# Shaping a minibinder against cysteine-rich CPCC

A tyrosine on a short strand, surrounded by glycine-rich loops and acidic side chains, marks the binding site on cysteine-rich CPCC from Methanolobus vulcani. A neighboring target helix completes the surface, which a 78-residue minibinder meets with two helices.

Target sequence: MAGFLLSTYIKKYYVILLYFFLMEDFKQRRIKFNQYLENEKIKLPETTLDYTCPCCGFPTLNERGGYDICILCKWEDDGQDDINADEVLGGPNESFSLTEARDNFQKNLCYDGEKSRCHETPYIEIKNELIKLFYQLLDENAPRNEIIEKIDNCFREYHVILLEKIRKNKEKSN

Starting binder: MKKWNYLEELEFLAELYSYYMDDYTARYFGFKAWGLRNGKSKRDKKMAKHHEESMARLYNESLEEYERVMAEIARVKG

All structures and changes in binding here come from computation, not experiment. Mutations always alter the binder, and each variant is built from and compared with the best design so far, called the reference.

## M55W

Problem: Does the M55W variant gain or lose predicted affinity?

Solution: Neither, so the reference stays. Like methionine, tryptophan rests against target Tyr67, and it also touches Pro92 and hydrogen bonds to Glu76. Binder Met1, His51 and Arg57 lose contacts, perhaps offsetting those additions.

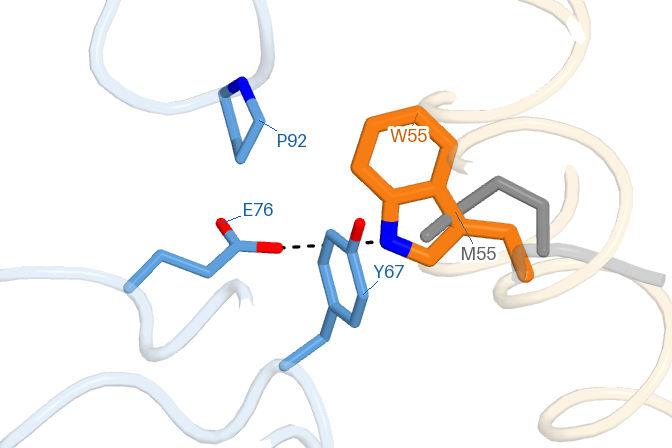
M55W beside target Tyr67, Glu76 and Pro92, with the old side chain gray, the new orange and the target's residues blue. Only one of the repeated predictions is pictured each time, with dashes for its possible hydrogen bonds; the text follows the consensus of the predictions, so the two can differ.

## E9M and M55L

Problem: After E9M and M55L, is binding expected to be more or less avid?

Solution: Less avid, the prediction says. In the reference, Glu9 forms a salt bridge with target Arg156, and Met55 lies against target Tyr67. The variant cannot be placed reliably, and neither mutation can be singled out.

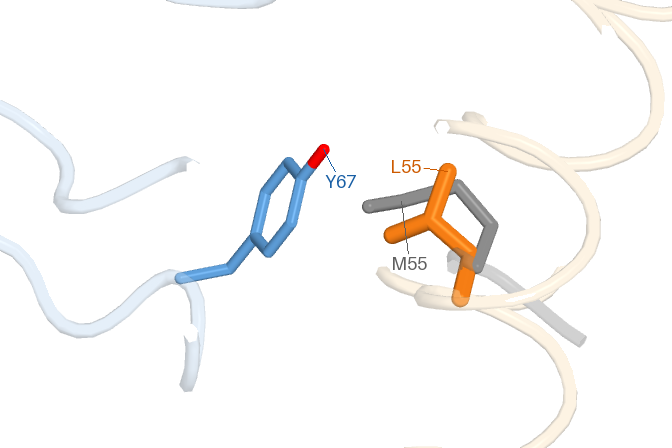
M55L beside target Tyr67.

## F12I

Problem: Evaluate F12I: better binder, worse binder, or equivalent?

Solution: Equivalent, as predicted. This first-helix position keeps its contact with target Leu163 but no longer reaches His159, suggesting that a smaller hydrophobic side chain suffices.

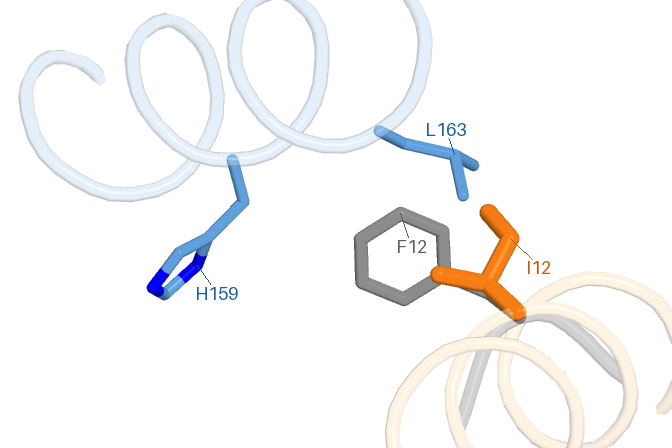
F12I beside target His159 and Leu163.

## W4M and S54A

Problem: Do W4M and S54A raise or lower affinity?

Solution: Neither; computed affinity is about the same. In the binder's opening loop, Trp4 covers target Val160, whereas methionine only grazes Arg156. Alanine preserves the contact of Ser54 with target Tyr67, so the hydroxyl seems dispensable.

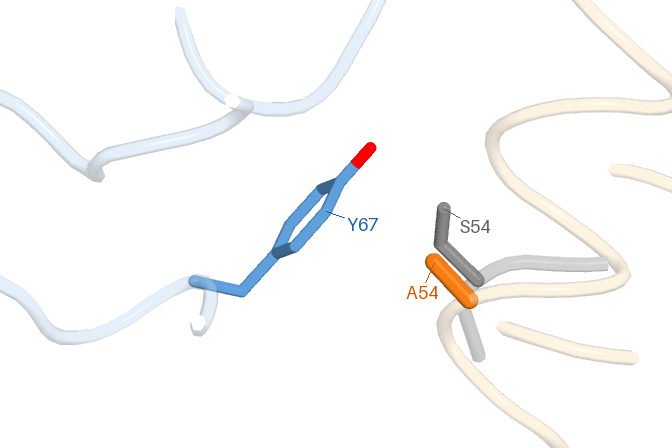
S54A beside target Tyr67.

## R43A and R57Q

Problem: With R43A and R57Q, does the binder hold on more or less avidly?

Solution: Apparently neither; modelled binding looks unchanged. The second helix loses the Arg43 salt bridge to target Glu87 and the Arg57 hydrogen bond to the backbone of target Gly65. Binder Met47 also leaves target Leu89, while Trp34 gains target Gly90, possibly compensating.

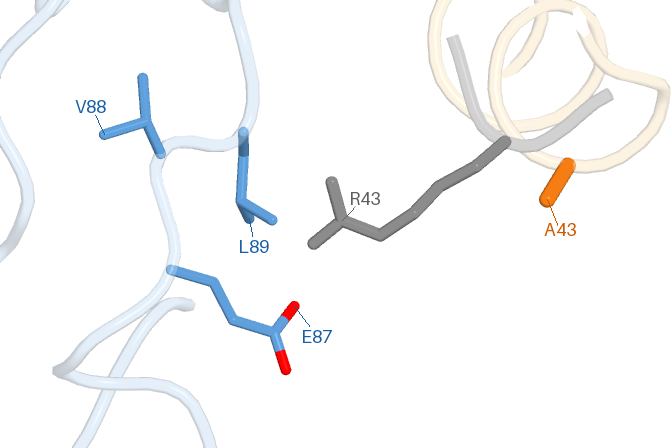
R43A beside target Glu87, Val88 and Leu89.

## L13K, E15D and L16M

Problem: Do L13K, E15D and L16M make a better, worse or equivalent binder?

Solution: An equivalent one, by prediction. Position 13 still touches target Glu46. The shorter Asp15 keeps the salt bridge to target Arg167 but loses Leu163. Met16 settles against target His159, whereas leucine only brushes Leu163.

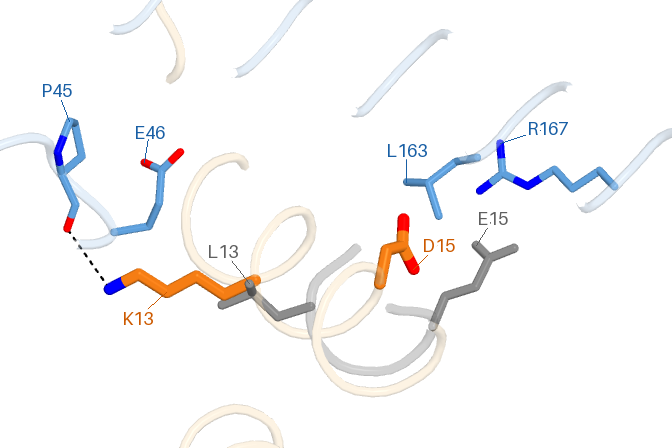
E15D and L13K beside target Glu46, Leu163 and Arg167.

## E9Y and S54N

Problem: Is affinity gained or lost with E9Y and S54N?

Solution: Neither; predicted affinity holds steady. Tyr9 gives up the salt bridge to target Arg156, while the amide of Asn54 adds a hydrogen bond to target Tyr67. These effects may cancel, or both may be small.

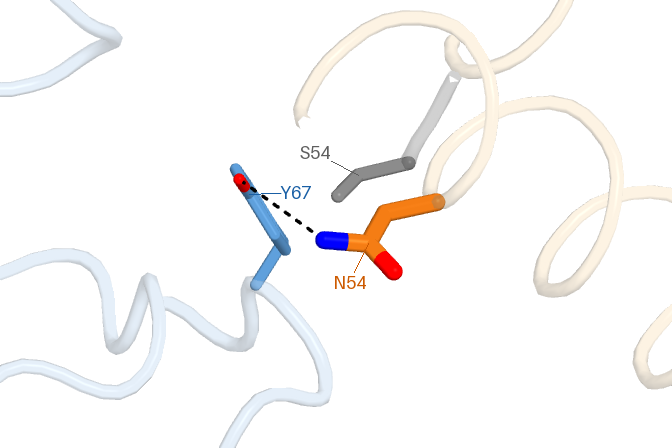
S54N beside target Tyr67.

## R27Q

Problem: After R27Q, does the binder bind more or less avidly?

Solution: More avidly, the prediction suggests, and this variant becomes the reference. On the first helix, a salt bridge to target Glu76 becomes a hydrogen bond from a neutral amide. Binder Arg57 also loses its bond to target Gly65. These contacts do not explain the gain.

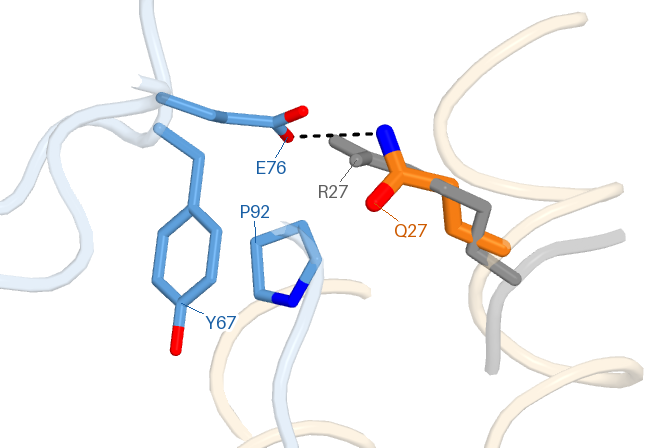
R27Q beside target Tyr67, Glu76 and Pro92.

## N38D

Problem: Judge N38D: better, worse or equivalent?

Solution: Equivalent in computed binding. The position lies in the loop between the binder's helices, where neither amide nor acid makes lasting contact with the target.

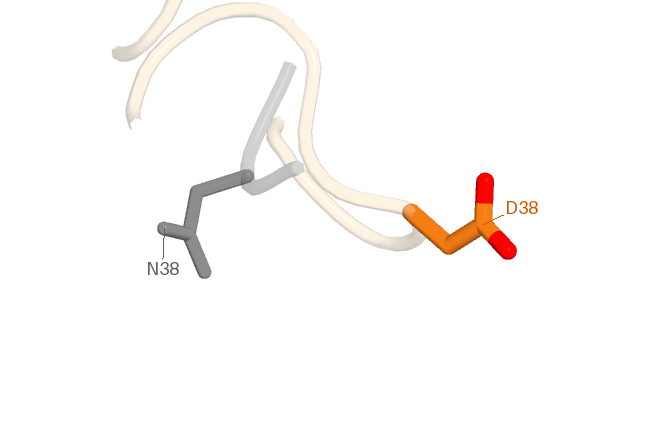
N38D, with the old binder laid onto the new pose and no target residue close enough to draw.

## L16Y, Y20Q and R43S

Problem: Does the variant with L16Y, Y20Q and R43S gain or lose affinity?

Solution: It loses predicted affinity, and its placement is uncertain. In the reference, Leu16 rests on target His159, which Tyr20 grazes, and Arg43 skims target Glu87, Val88 and Leu89. Since an earlier variant tolerates Ala43, disruption around target His159 seems the likelier cause.

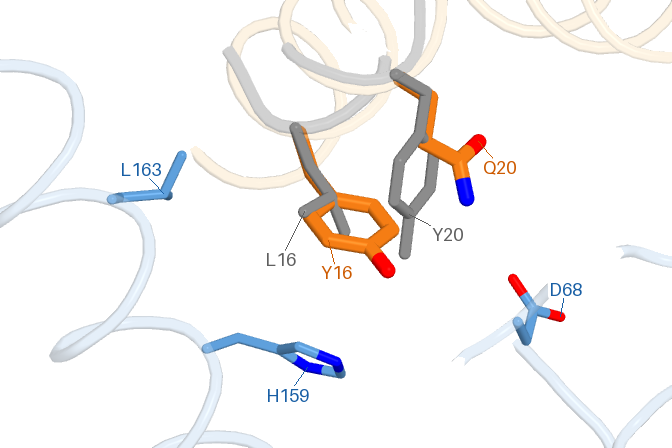
L16Y and Y20Q beside target Asp68, His159 and Leu163.

## D22G and R43W

Problem: Do D22G and R43W make binding more or less avid?

Solution: Less avid, as modelled, with no trustworthy structure. Glycine cannot keep the Asp22 salt bridge to target Lys170 and may loosen the first helix. A bulky tryptophan could also fit poorly beside the target loop around Val88.

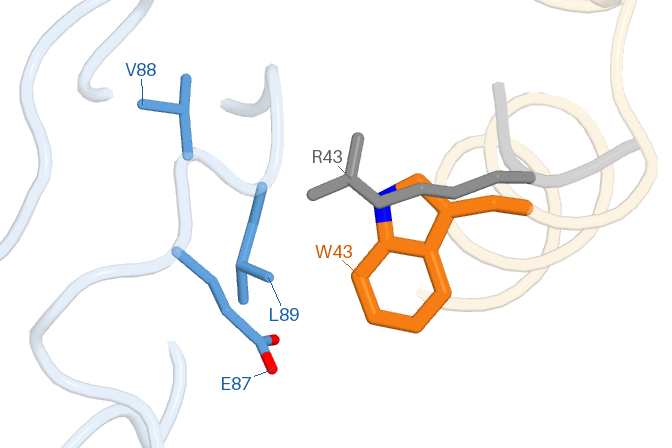
R43W beside target Glu87, Val88 and Leu89.

## W4F, F12Y and L58K

Problem: Evaluate W4F, F12Y and L58K together: better, worse or equivalent?

Solution: A better predicted binder, and all three mutations carry forward. Phe4 retains the contacts with target Arg156 and Val160. Tyr12 keeps the ring against target His159, Val160 and Leu163, reaches Arg156, and adds a hydrogen bond to His159.

On the second helix, Lys58 trades leucine's contact with target Tyr67 for a salt bridge to Glu63 and a hydrogen bond to the Gly66 backbone. The new polar contacts plausibly help, although no mutation is tested alone.

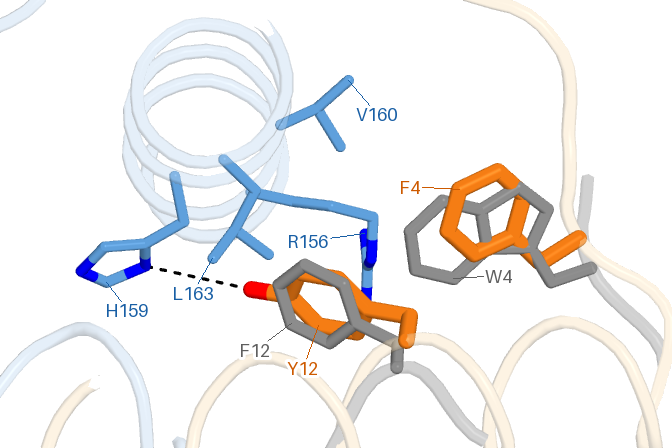
F12Y and W4F beside target Arg156, His159, Val160 and Leu163.

## F4Q and F31Y

Problem: Does affinity rise or fall with F4Q and F31Y?

Solution: Predicted affinity falls sharply, and no dependable complex emerges. In the reference, Phe4 lies on target Arg156 and Val160, and Phe31 on target Gly91 and Pro92. Glutamine may sacrifice hydrophobic cover, or tyrosine's hydroxyl may crowd the target loop.

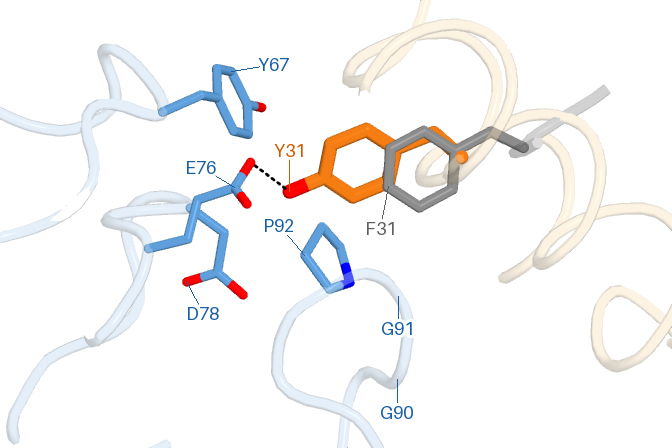
F31Y beside target Tyr67, Glu76, Gly91 and Pro92.

## F31L and S54L

Problem: After F31L and S54L, is the target held more or less avidly?

Solution: Apparently neither; computed binding is similar. Leu31 loses the ring's contacts with target Gly91 and Pro92, while Leu54 spreads over target Gly66 as well as Tyr67. Among other shifts, binder Gln27 releases target Glu76 and binder Arg57 pairs with target Glu63, so gains may balance losses.

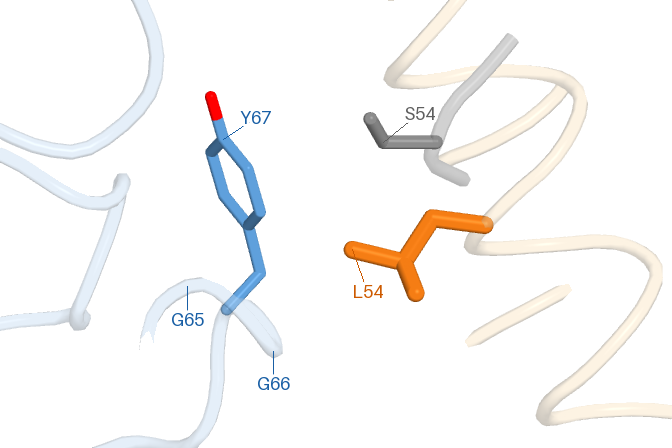
S54L beside target Gly65, Gly66 and Tyr67.

## Q27R, N38D and H50S

Problem: Is the binder with Q27R, N38D and H50S better, worse or equivalent?

Solution: Far better by prediction, making it the reference. Where glutamine hydrogen bonds to target Glu76, the restored Arg27 forms a salt bridge, lies against target Ile69 and bonds to the Tyr67 backbone. Asp38 makes no lasting contact, and Ser50, like histidine, only grazes target Tyr67.

Elsewhere, binder Tyr20 bonds to target His159, binder His51 switches its hydrogen bond from target Tyr67 to Glu76, and binder Arg57 pairs with target Glu63. Because R27Q helps in the starting design, arginine's value probably depends on its surroundings. The smaller Ser50 might let the interface resettle, but its effect is not isolated.

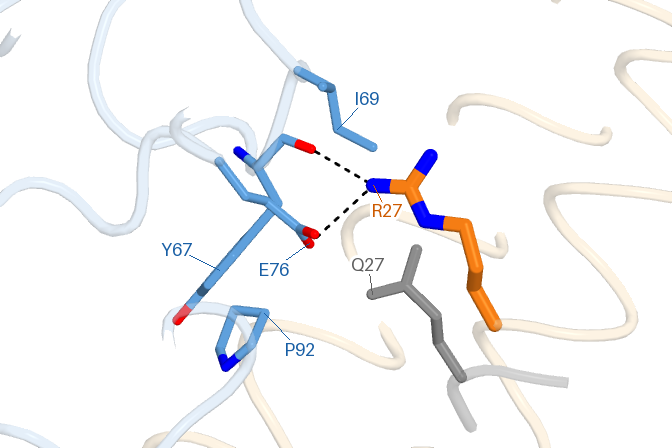
Q27R beside target Tyr67, Ile69 and Glu76.

## S50T and K58E

Problem: Does the variant with S50T and K58E gain or lose affinity?

Solution: It loses a great deal of predicted affinity and cannot be positioned with confidence. Lys58 in the reference pairs with target Glu63 and Asp68 and bonds to the Gly66 backbone. Glutamate would probably repel both acids, though the branched Thr50 near target Tyr67 may contribute.

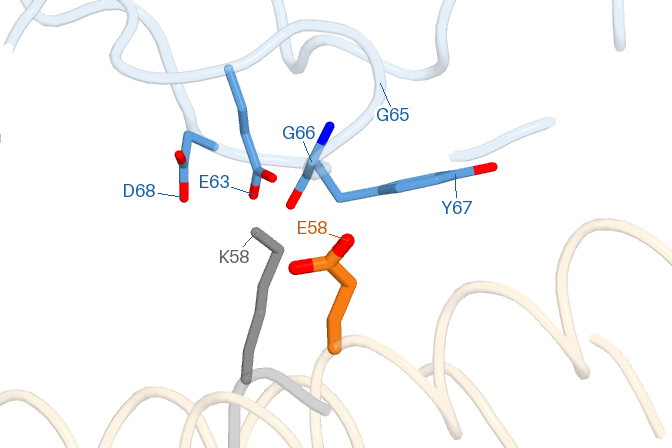
K58E beside target Glu63, Gly66 and Asp68.

## G30K and E52Q

Problem: After G30K and E52Q, does the binder bind more or less avidly?

Solution: More avidly, computation suggests, and both mutations are kept. Neither position touches the target consistently before or after, so contacts offer no explanation. Replacing glycine may steady the first helix, and a more positive charge may suit the target's acidic patch.

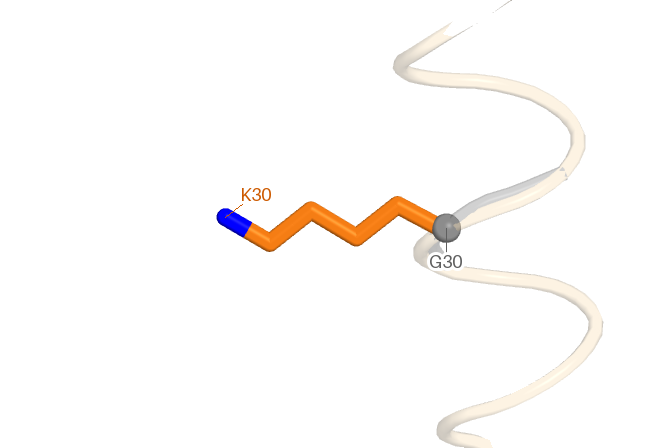
G30K, with no target residue near enough to draw.

## E9Y, L16G and R27Q

Problem: Assess E9Y, L16G and R27Q: better, worse or equivalent?

Solution: A far worse predicted binder, with no reliable placement. In the reference, Glu9 pairs with target Arg156, Leu16 covers target His159 and Leu163, and Arg27 engages target Tyr67, Ile69 and Glu76. Earlier variants tolerate E9Y and R27Q, which casts suspicion on the helix-weakening glycine, although Arg27 may matter more in this setting.

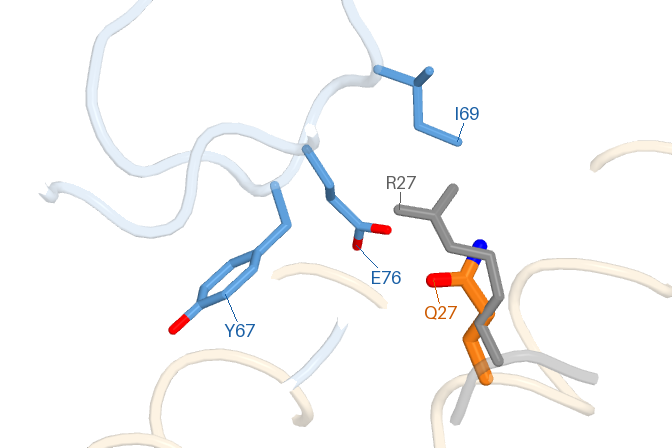
R27Q beside target Tyr67, Ile69 and Glu76.

## What this target wants

The best design overall is the G30K and E52Q variant, which also carries W4F, F12Y, N38D, H50S and L58K. It is predicted to bind far better than the starting design, with a confidently modelled interface.

Final binder: MKKFNYLEELEYLAELYSYYMDDYTARYFKFKAWGLRDGKSKRDKKMAKSHQESMARKYNESLEEYERVMAEIARVKG

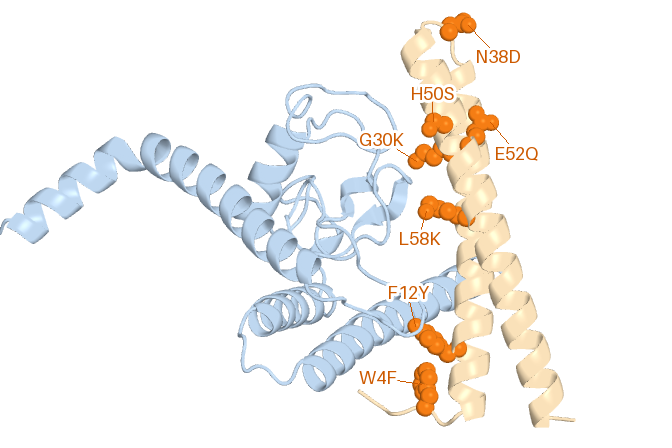
The final complex, with the target pale blue, the binder pale orange and side chains that differ from the start as orange spheres.

Against the target helix, the predictions favor aromatic or hydrophobic side chains at binder positions 4, 12, 16 and 19, covering target His159, Val160, Leu163 and Ile166. Binder Tyr20 adds a hydrogen bond, and acids at positions 9 and 15 meet target Arg156 and Arg167, although the former pairing appears replaceable.

Around target Tyr67, they favor positive charge: binder Lys58 between target Glu63 and Asp68 and, in the final setting, binder Arg27 beside target Glu76. Binder Phe31, Trp34 and Met47 cover the target loop from Leu89 to Pro92.

The predictions argue against an acid at binder position 58, glycine at 16 or 22, and Gln4 combined with Tyr31. Each warning comes from a variant with several mutations, so individual blame remains an inference.